A binder for this site has to cover exposed aromatic rings while also accommodating the acidic and basic side chains around them, and burying a charge without a partner can cost more than covering a ring repays. The target is [ribosomal protein bS18]-alanine N-acetyltransferase from Actinomycetota, possibly a single domain of it. All structures and binding changes here come from a computational model that predicts and evaluates interfaces, and none is measured.

Target sequence: MIAYRAMSALDIPVVVSLERAIFKVDPWSVAQFKEEIAAVGKTRHYLVAESDREIVAYAGACVIAKGEVGDIHTLAVIPEFRGQGIGRHLLTELITWIEGQGAPAVMLEMRTGNVEAEPLYRSFGFEFIHTRKSYYAPGVDAVVMRKDFTVSA

Starting minibinder, 91 residues: MKEETEKELKKLFKKSGYIDRYVAKKIKELAIKSGVYKDLSEELVDYFPRMKEEDRIEIMRLLLELVKDISKEEKEEIRNKIKEILEKYKK

Here is the predicted structure of the unmutated complex.
């Protein structure tokens, strides 16, 4: 069974190991994750998913200030656990948190041609905005997507 | 404080000349905190990877100056310097 919980500083070594395996081009470092986790409860919200007490996925989001657009910083599921709704669960948690922080919208970047992630984001109402050239490395572009929250009474 | 800010900038630019997810998020964060117009912050992220190292360092230094308590006139001067650097790469 998959258990979801807040990411803590104790998780960082395992998360960085997964990060390096998943993101060959620009993996985040221990120091970068430490900076994010230090801001949890203020401007960040970070989660892990566990199977049999092993981390199989992680995700994180940011809202810098009330009224500003939220940002998905990372969302990763190890290959063996993809297609099981884990990414959907984590994304739901992040978007709910971002909306609760008063953000009018959510933005993210993903690698051009990421056929695994794009359908998930589109199912949540993310739409294409533009391409960001060489965002990850020379010739490795990103697609920028945005989801606006519905204003309702 | 200025020395601490410059040391932080140098740490960021000891990496490769490419923008990565972390640097892009820091640029956006600084732009929001500084009150830089949204379009300018997005253009910075779009063109930052194409910039020469000295221009990337200067852009980050200028953004860090914008978050200080400075006059409206000083903010506009700094914004114009950022735009001048960007124009070098918008061809």
């Amino acid at each position: 069974m998959i258990a979801y919980r807040a990411m803590s500083a104790l998780d960082i070594p395992v998360v960085v190991s997964l990060e390096r395996a998943i993101f060959k081009v620009d993996p985040w470092s221990v120091a970068q994750f430490k900076e994010e986790i230090a801001a949890v409860g203020k401007t960040r919200h970070y989660l892990v998913a566990e199977s049999d007490r092993e981390i199989v996925a992680y995700a994180g989001a940011c809202v810098i200030a009330k009224g500003e657009v939220g940002d998905i910083h990372t969302l990763a599921v190890i290959p063996e656990f993809r297609g099981q709704g884990i990414g959907r669960h984590l994304l739901t948690e992040l978007i709910t948190w971002i909306e609760g922080q008063g953000a009018p919208a959510v933005m993210l970047e993903m690698r051009t041609g990421n056929v695994e992630a794009e359908p998930l984001y589109r199912s949540f109402g993310f739409e294409f905005i533009h391409t960001r050239k060489s965002y990850y490395a020379p010739g490795v572009d990103a697609v920028v997507m945005r989801k606006d929250f519905t204003v309702s009474a | 404080m200025k020395e601490e800010t410059e040391k932080e900038l140098k740490k960021l630019f000891k990496k490769s000349g490419y923008i990565d997810r972390y640097v892009a998020k820091k640029i956006k964060e600084l732009a929001i905190k500084s009150g830089v117009y949204k379009d300018l912050s997005e253009e910075l992220v779009d063109y930052f990877p194409r910039m020469k190292e000295e221009d990337r360092i200067e852009i980050m230094r200028l953004l860090l100056e914008l978050v200080k308590d400075i006059s409206k006139e000083e903010k506009e001067e700094i914004r114009n310097k950022i735009k001048e650097i960007l124009e070098k790469y918008k061809k």

The target's loops carry the aromatics F23, W28, Y135 and Y136. Its acids include E19, D26, E35, E36, D71 and E109, while R44 and R132 bring positive charge. The starting design cannot be placed reliably on this surface, so it has no contacts to describe. Each variant is built on the best design so far and compared with it, and substitutions always refer to the binder.

The first variant combines K15->S in a loop, R21->Y in helix 2, and D46->W and P49->Q in helix 3. Predicted affinity decreases. The variant, like its parent, has no dependable placement, so neither a contact nor a single substitution can be blamed.

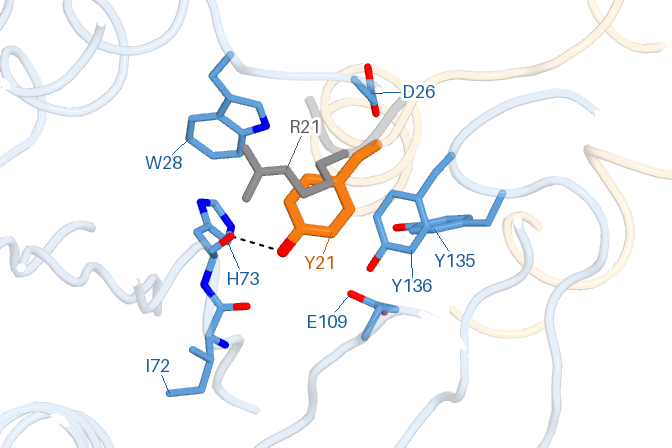
R21->Y near target D26, W28, H73, Y135 and Y136, with the old side chain gray, the new one orange and target residues blue. Throughout, dashed lines are the polar contacts of just the one model drawn; the discussion ignores those that don't recur across predictions.

R21->K, made alone on the starting design, is predicted to be neutral and is not kept. Lysine retains the positive charge and much of arginine's length, and the binding mode remains uncertain.

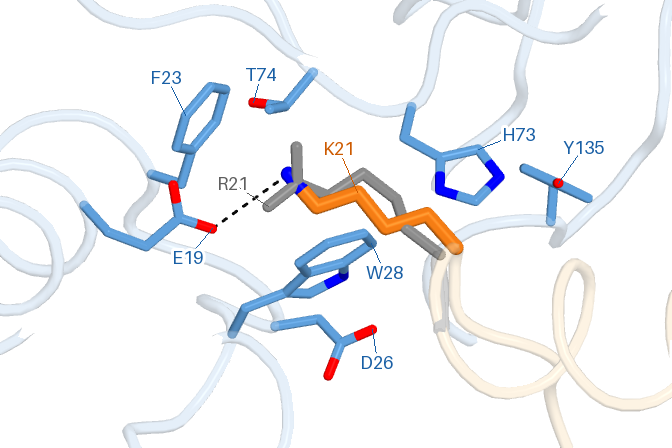
R21->K with target E19, F23, D26 and W28.

With R21->L, predicted affinity decreases. A branched hydrocarbon replaces the flexible cation, but without a trustworthy complex the loss cannot be traced to any interaction.

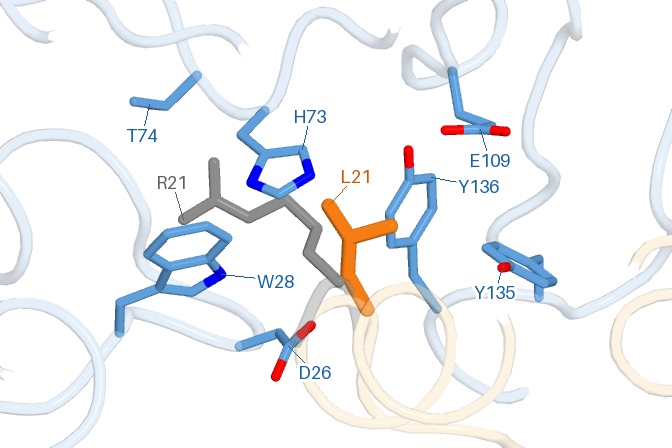
R21->L with target D26, W28, H73, Y135 and Y136.

Pairing Y18->F in the loop with Y22->K in helix 2 is predicted to be deleterious. One substitution removes a hydroxyl and the other exchanges a ring for a charge. The binder's position is still unresolved, and this variant cannot separate the two effects.

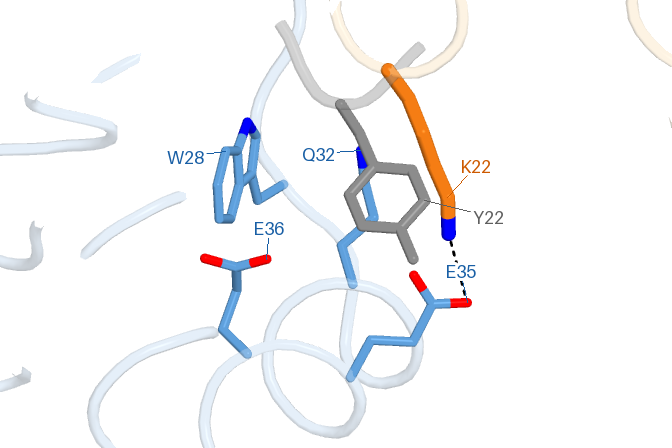
Y22->K with target W28, Q32, E35 and E36.

R21->A leaves predicted affinity about the same and is not adopted. Since most of the side chain can go without cost, arginine seems to contribute little in this design, which has no settled binding mode. Loss of charge alone is therefore unlikely to explain the leucine result.

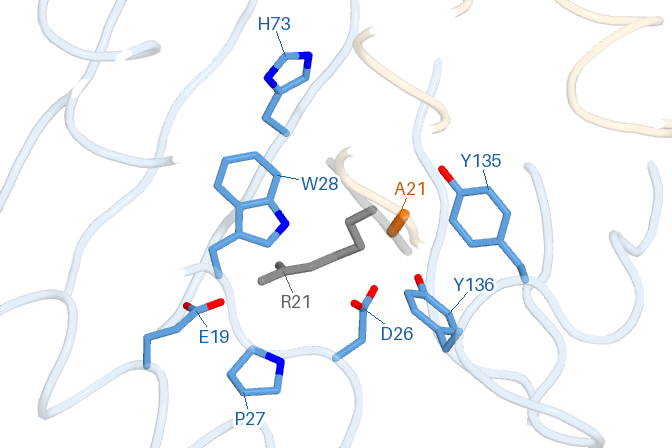
R21->A with target E19, D26, W28 and Y136.

The single substitution Y22->I is predicted to be harmful. Isoleucine is hydrophobic but lacks tyrosine's ring and hydroxyl. Together with the variant containing Y22->K, this suggests that tyrosine is useful here, although neither complex is defined well enough to show why.

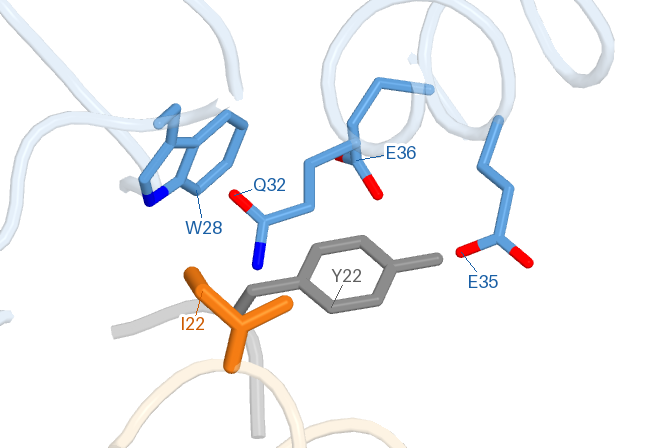
Y22->I with target W28, Q32, E35 and E36.

When Y18->I and I19->Y in the loop accompany R21->W, predicted affinity decreases. Aromatic bulk is redistributed around the start of helix 2, and no reliable contacts emerge to explain the result. The starting sequence remains the best design so far.

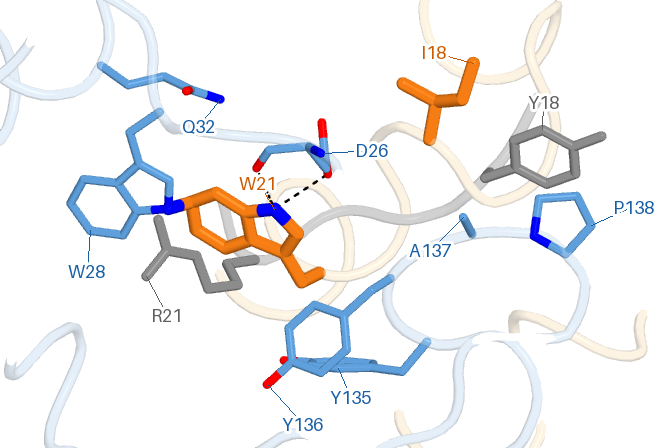
R21->W and Y18->I with target D26, W28, Y135, Y136 and P138.

Y18->F on its own is predicted to be beneficial and is carried forward. The binder now takes a credible position on the target, though F18 itself makes no persistent contact. Removing the hydroxyl may make the ring easier to shelter from water, but the contacts do not establish that. The result also points to Y22->K as the likely liability in the earlier pair.

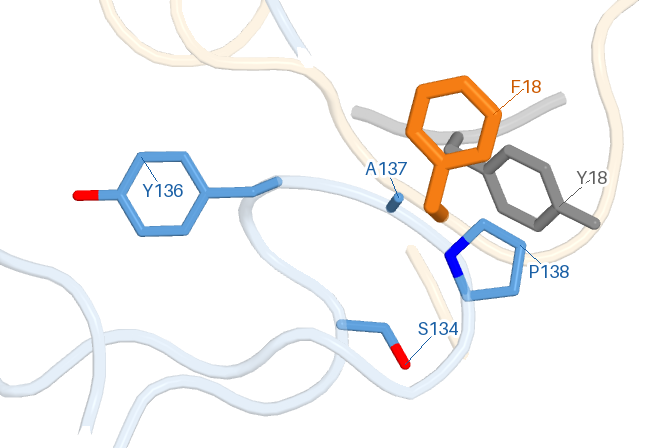
Y18->F with target S134, Y136, A137 and P138.

Adding V45->I in helix 3 increases predicted affinity, and the substitution stays. Both valine and isoleucine rest against target R132, whose long side chain offers nonpolar surface as well as charge. Elsewhere, binder F18 now meets target Y136, and binder P49 meets target S134. The extra carbon may adjust how helix 3 sits, letting the binder close onto that target loop.

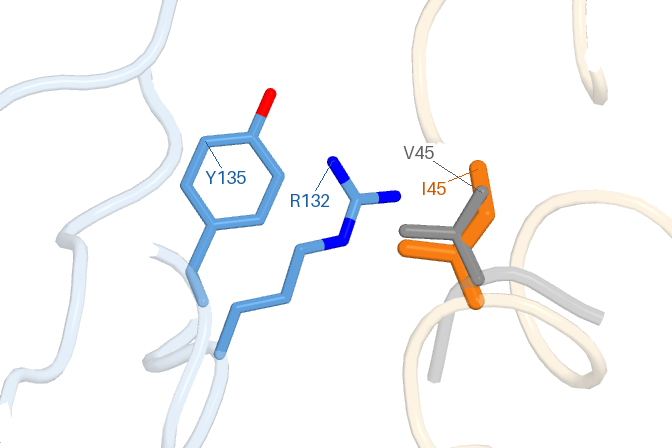
V45->I with target R132 and Y135.

The next variant carries K15->E and D20->N in the loop, K25->L in helix 2 and S41->M in helix 3. The set is predicted to be helpful, and all four enter the best design so far. Binder D20 has a main-chain hydrogen bond with target Y135 but lies near the like charge of target D26. Neutral N20 removes that pairing and bonds to the Y135 backbone through its side chain. Binder K25 lies against target D71 and H73 and forms salt bridges with D71 and E109, whereas L25 gives up the bridges and nestles against target W28 and H73.

Relief of repulsion and better coverage of the tryptophan are both plausible reasons, though neither is isolated. Positions 15 and 41 have no lasting target contact before or after. Meanwhile binder R21 gains contact with target D26, and binder R50 with target K133, while binder F18, I19 and P49 lose interactions with target S134.

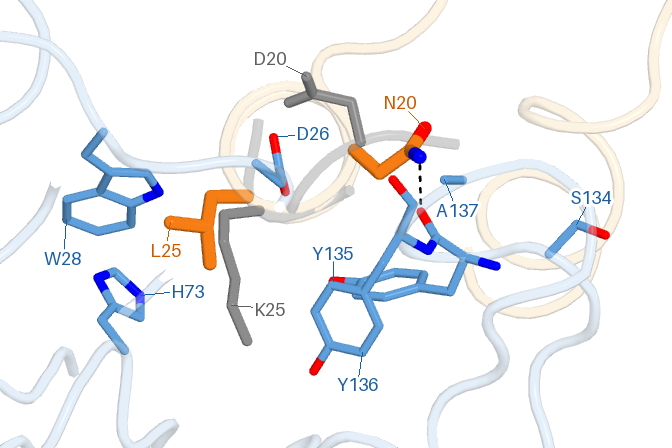
K25->L and D20->N with target D26, W28, H73 and Y135.

With Y22->A and A24->L, both in helix 2, predicted affinity decreases sharply. Binder Y22 lies along target Q32 and E35 and hydrogen-bonds to E35. A22 touches target W28 and Q32 but cannot supply that bond. Position 24 contacts target Y135 as either alanine or leucine, so the added bulk finds no new partner. Binder R21 also loses its packing against target D26 and its bond to that residue's backbone, and binder R50 leaves target K133. Losing the tyrosine, crowding Y135, or both may unseat the helix, and the pair is dropped.

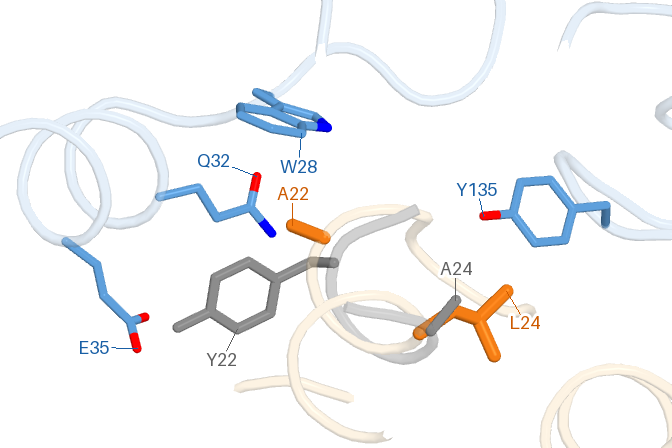
Y22->A and A24->L with target W28, Q32, E35 and Y135.

K14->G and I19->K in the loop, together with K38->R in helix 3, are predicted to be beneficial and are retained. Their own contacts explain little. Position 14 stays clear of the target, position 19 goes from grazing target D26 and Q32 to grazing D26 and P27, and R38 forfeits the salt bridge that K38 makes with target E68.

The gains appear elsewhere. The backbone of binder L12 bonds to target Q32, and binder R21 reaches target F23 and hydrogen-bonds to T74, although binder F18 loses target P138 and binder R50 loses target K133. The altered loop may let its neighbours settle better, but no one substitution can be credited.

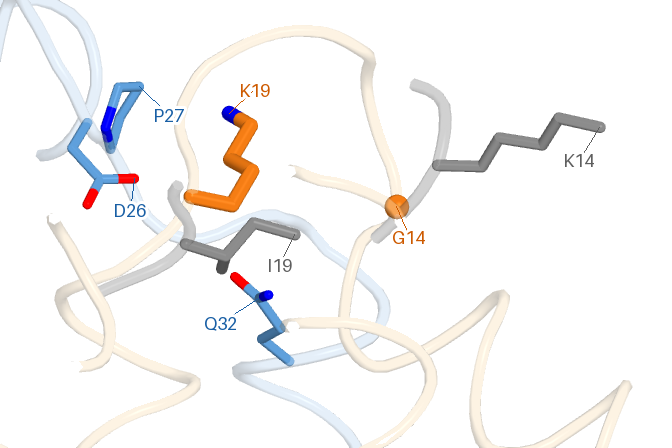
I19->K and K14->G with target D26, P27 and Q32.

Combining E15->D in the loop with R21->W and K28->Y in helix 2 is predicted to be strongly deleterious. The binder no longer has a dependable placement at all. In the best design so far, R21 forms a salt bridge with target E19, hydrogen-bonds to T74 and lies among F23, D26, W28 and Y136. Binder K28, though near target R132, pairs with target D71 and E109, and binder E15 has no stable partner. Aromatic rings cannot replace salt bridges, so removing the cations from these acidic surroundings is a likely cause, with the share of each unknown.

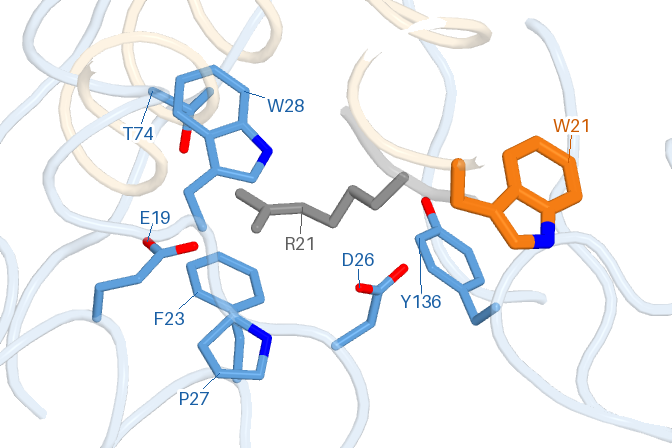
R21->W laid onto the earlier design's pose, with target E19, F23, D26, W28 and Y136.

Predicted affinity increases with S16->G in the loop and V23->P in helix 2, and both are carried forward. Neither position engages the target consistently, and the only contact change is the loss of the hydrogen bond from binder R21 to target T74, so the interface does not explain the gain. Glycine allows unusual backbone angles and proline is often accepted in a helix's first turn, which suggests an effect on the shape of the junction between loop and helix.

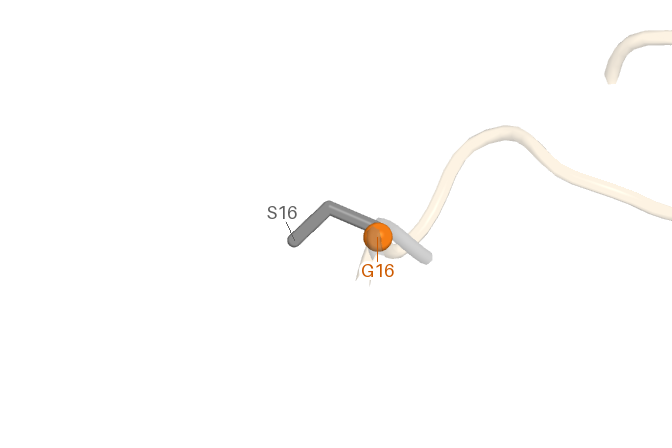
S16->G, with no target residue close enough to be drawn.

A variant with E8->D and L12->M in helix 1 and I32->S in helix 2 is predicted to be very harmful. The helix 1 changes look benign locally: D8 withdraws from the like charge of target E35, and M12 turns a glancing contact with target Q32 into packing and a hydrogen bond from its backbone. However, binder K11 loses its own backbone bond to Q32. Binder I32 covers target I64 and E68, whereas the small, polar S32 reaches only I64. Poorer nonpolar coverage there could outweigh the gains, as could weaker helices, since aspartate and serine are both modest helix formers.

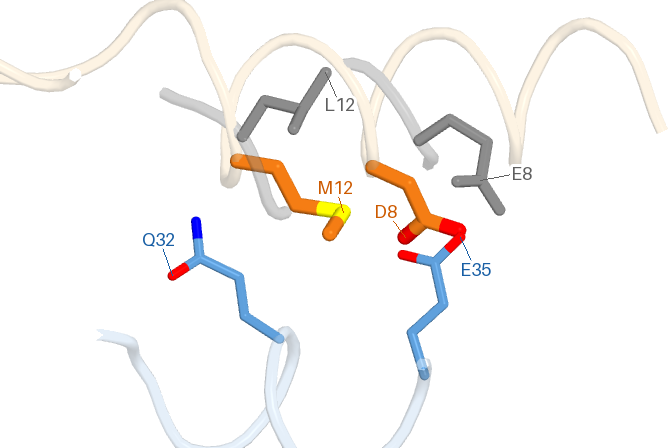
L12->M and E8->D with target Q32 and E35.

E15->S in the loop, with I32->V and K33->R in helix 2, decreases predicted affinity. S15 loses the faint contact that E15 has with target R20 and S29. V32 still meets target I64 and E68, but R33 only brushes I64, against which K33 rests fully. The whole binder shifts: its F18 and K19 gain main-chain bonds with target Y135 and Y136, while the backbones of its K11 and N20 lose bonds to target Q32 and D26. Thinner coverage of I64 would fit both this variant and the preceding one, though neither isolates it, and neither is kept.

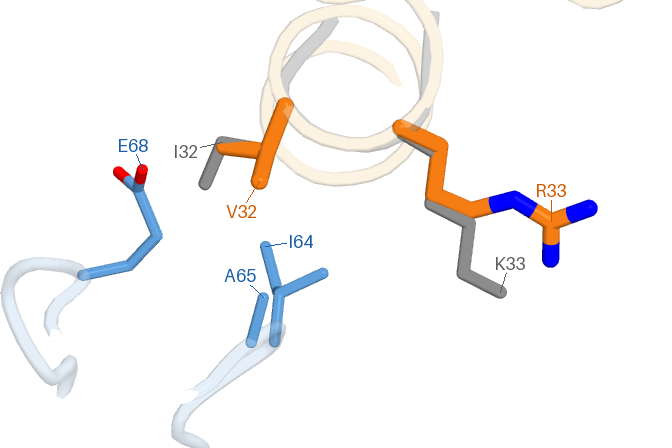
I32->V and K33->R with target I64, A65 and E68.

R21->V alone causes a large decrease in predicted affinity. Valine keeps the bond from its own backbone to target D26 and touches D26, Y135 and Y136. It loses arginine's salt bridge with target E19, the contacts with F23 and W28, and the side-chain bond to the D26 backbone. Arginine apparently suits this pocket because it can run past the rings and still deliver a charge to the acid. The neutral result for R21->A in the starting design suggests that this advantage depends on the rest of the binder being well seated.

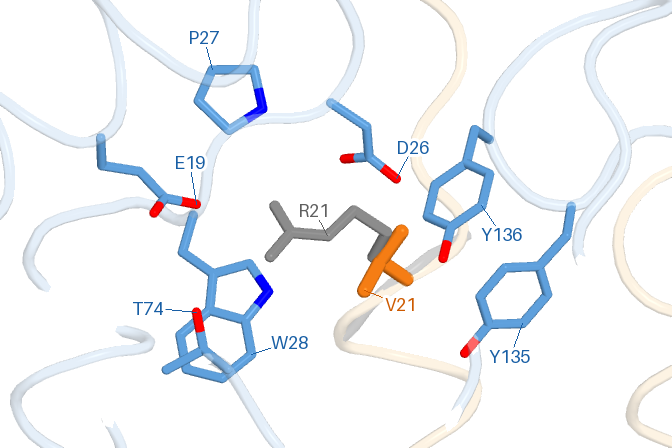
R21->V with target E19, D26, W28, Y135 and Y136.

In helix 3, E42->W is predicted to be deleterious. Binder E42 forms a salt bridge with target R132, and W42 lies against the same arginine. An indole can interact favourably with a cation, but here the complementary charge appears to be worth more.

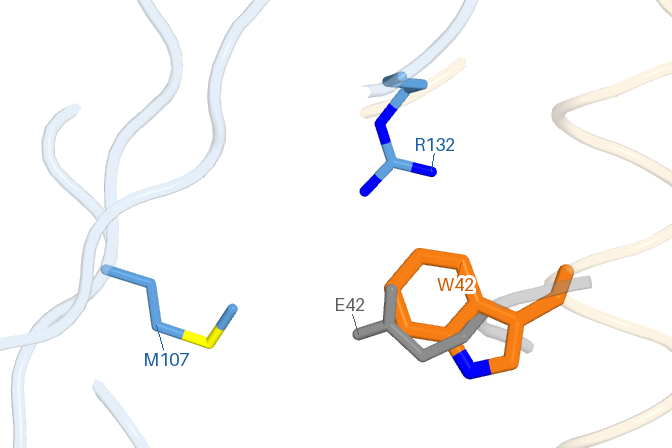
E42->W with target M107 and R132.

The best design overall is the one completed by S16->G and V23->P, which also carries K14->G, K15->E, Y18->F, I19->K, D20->N, K25->L, K38->R, S41->M and V45->I. Its predicted affinity is far higher than that of the starting design, and its interface is modelled with confidence.

Final sequence: MKEETEKELKKLFGEGGFKNRYPALKIKELAIKSGVYRDLMEELIDYFPRMKEEDRIEIMRLLLELVKDISKEEKEEIRNKIKEILEKYKK

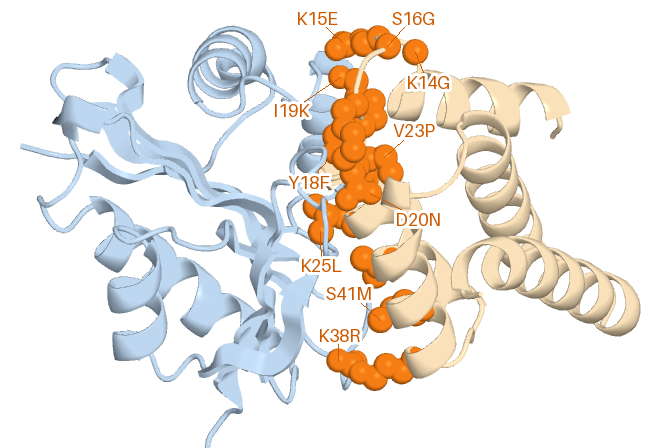
The whole final complex, with the target pale blue, the binder pale orange and side chains that differ from the start as orange spheres.

The predictions favor a binder whose helix 2 matches the target's alternating charged and nonpolar patches. The best-supported requirement is arginine at 21, pairing with target E19 amid F23, W28 and Y136. Tyrosine at 22 lies against target W28 and Q32 and hydrogen-bonds to an acid, E36 in the final model. Evidence from combined substitutions supports a small residue at 24 against target Y135, leucine at 25 against target W28 and H73, lysine at 28 for target D71 and E109, and isoleucine at 32 and lysine at 33 over target I64. Binder K11 and K26 also pair with target E35, and binder E29 with target R44, though no variant tests them.

On either side of that helix, the predictions favor phenylalanine at 18 against the target loop from Y135 to P138, a neutral hydrogen-bonding residue at 20, and glutamate at 42 with isoleucine at 45 around target R132. They argue against placing an acid beside target D26, replacing the charges at 21, 28 or 42 with hydrophobic or aromatic side chains, and trimming the side chains at 22 or 32.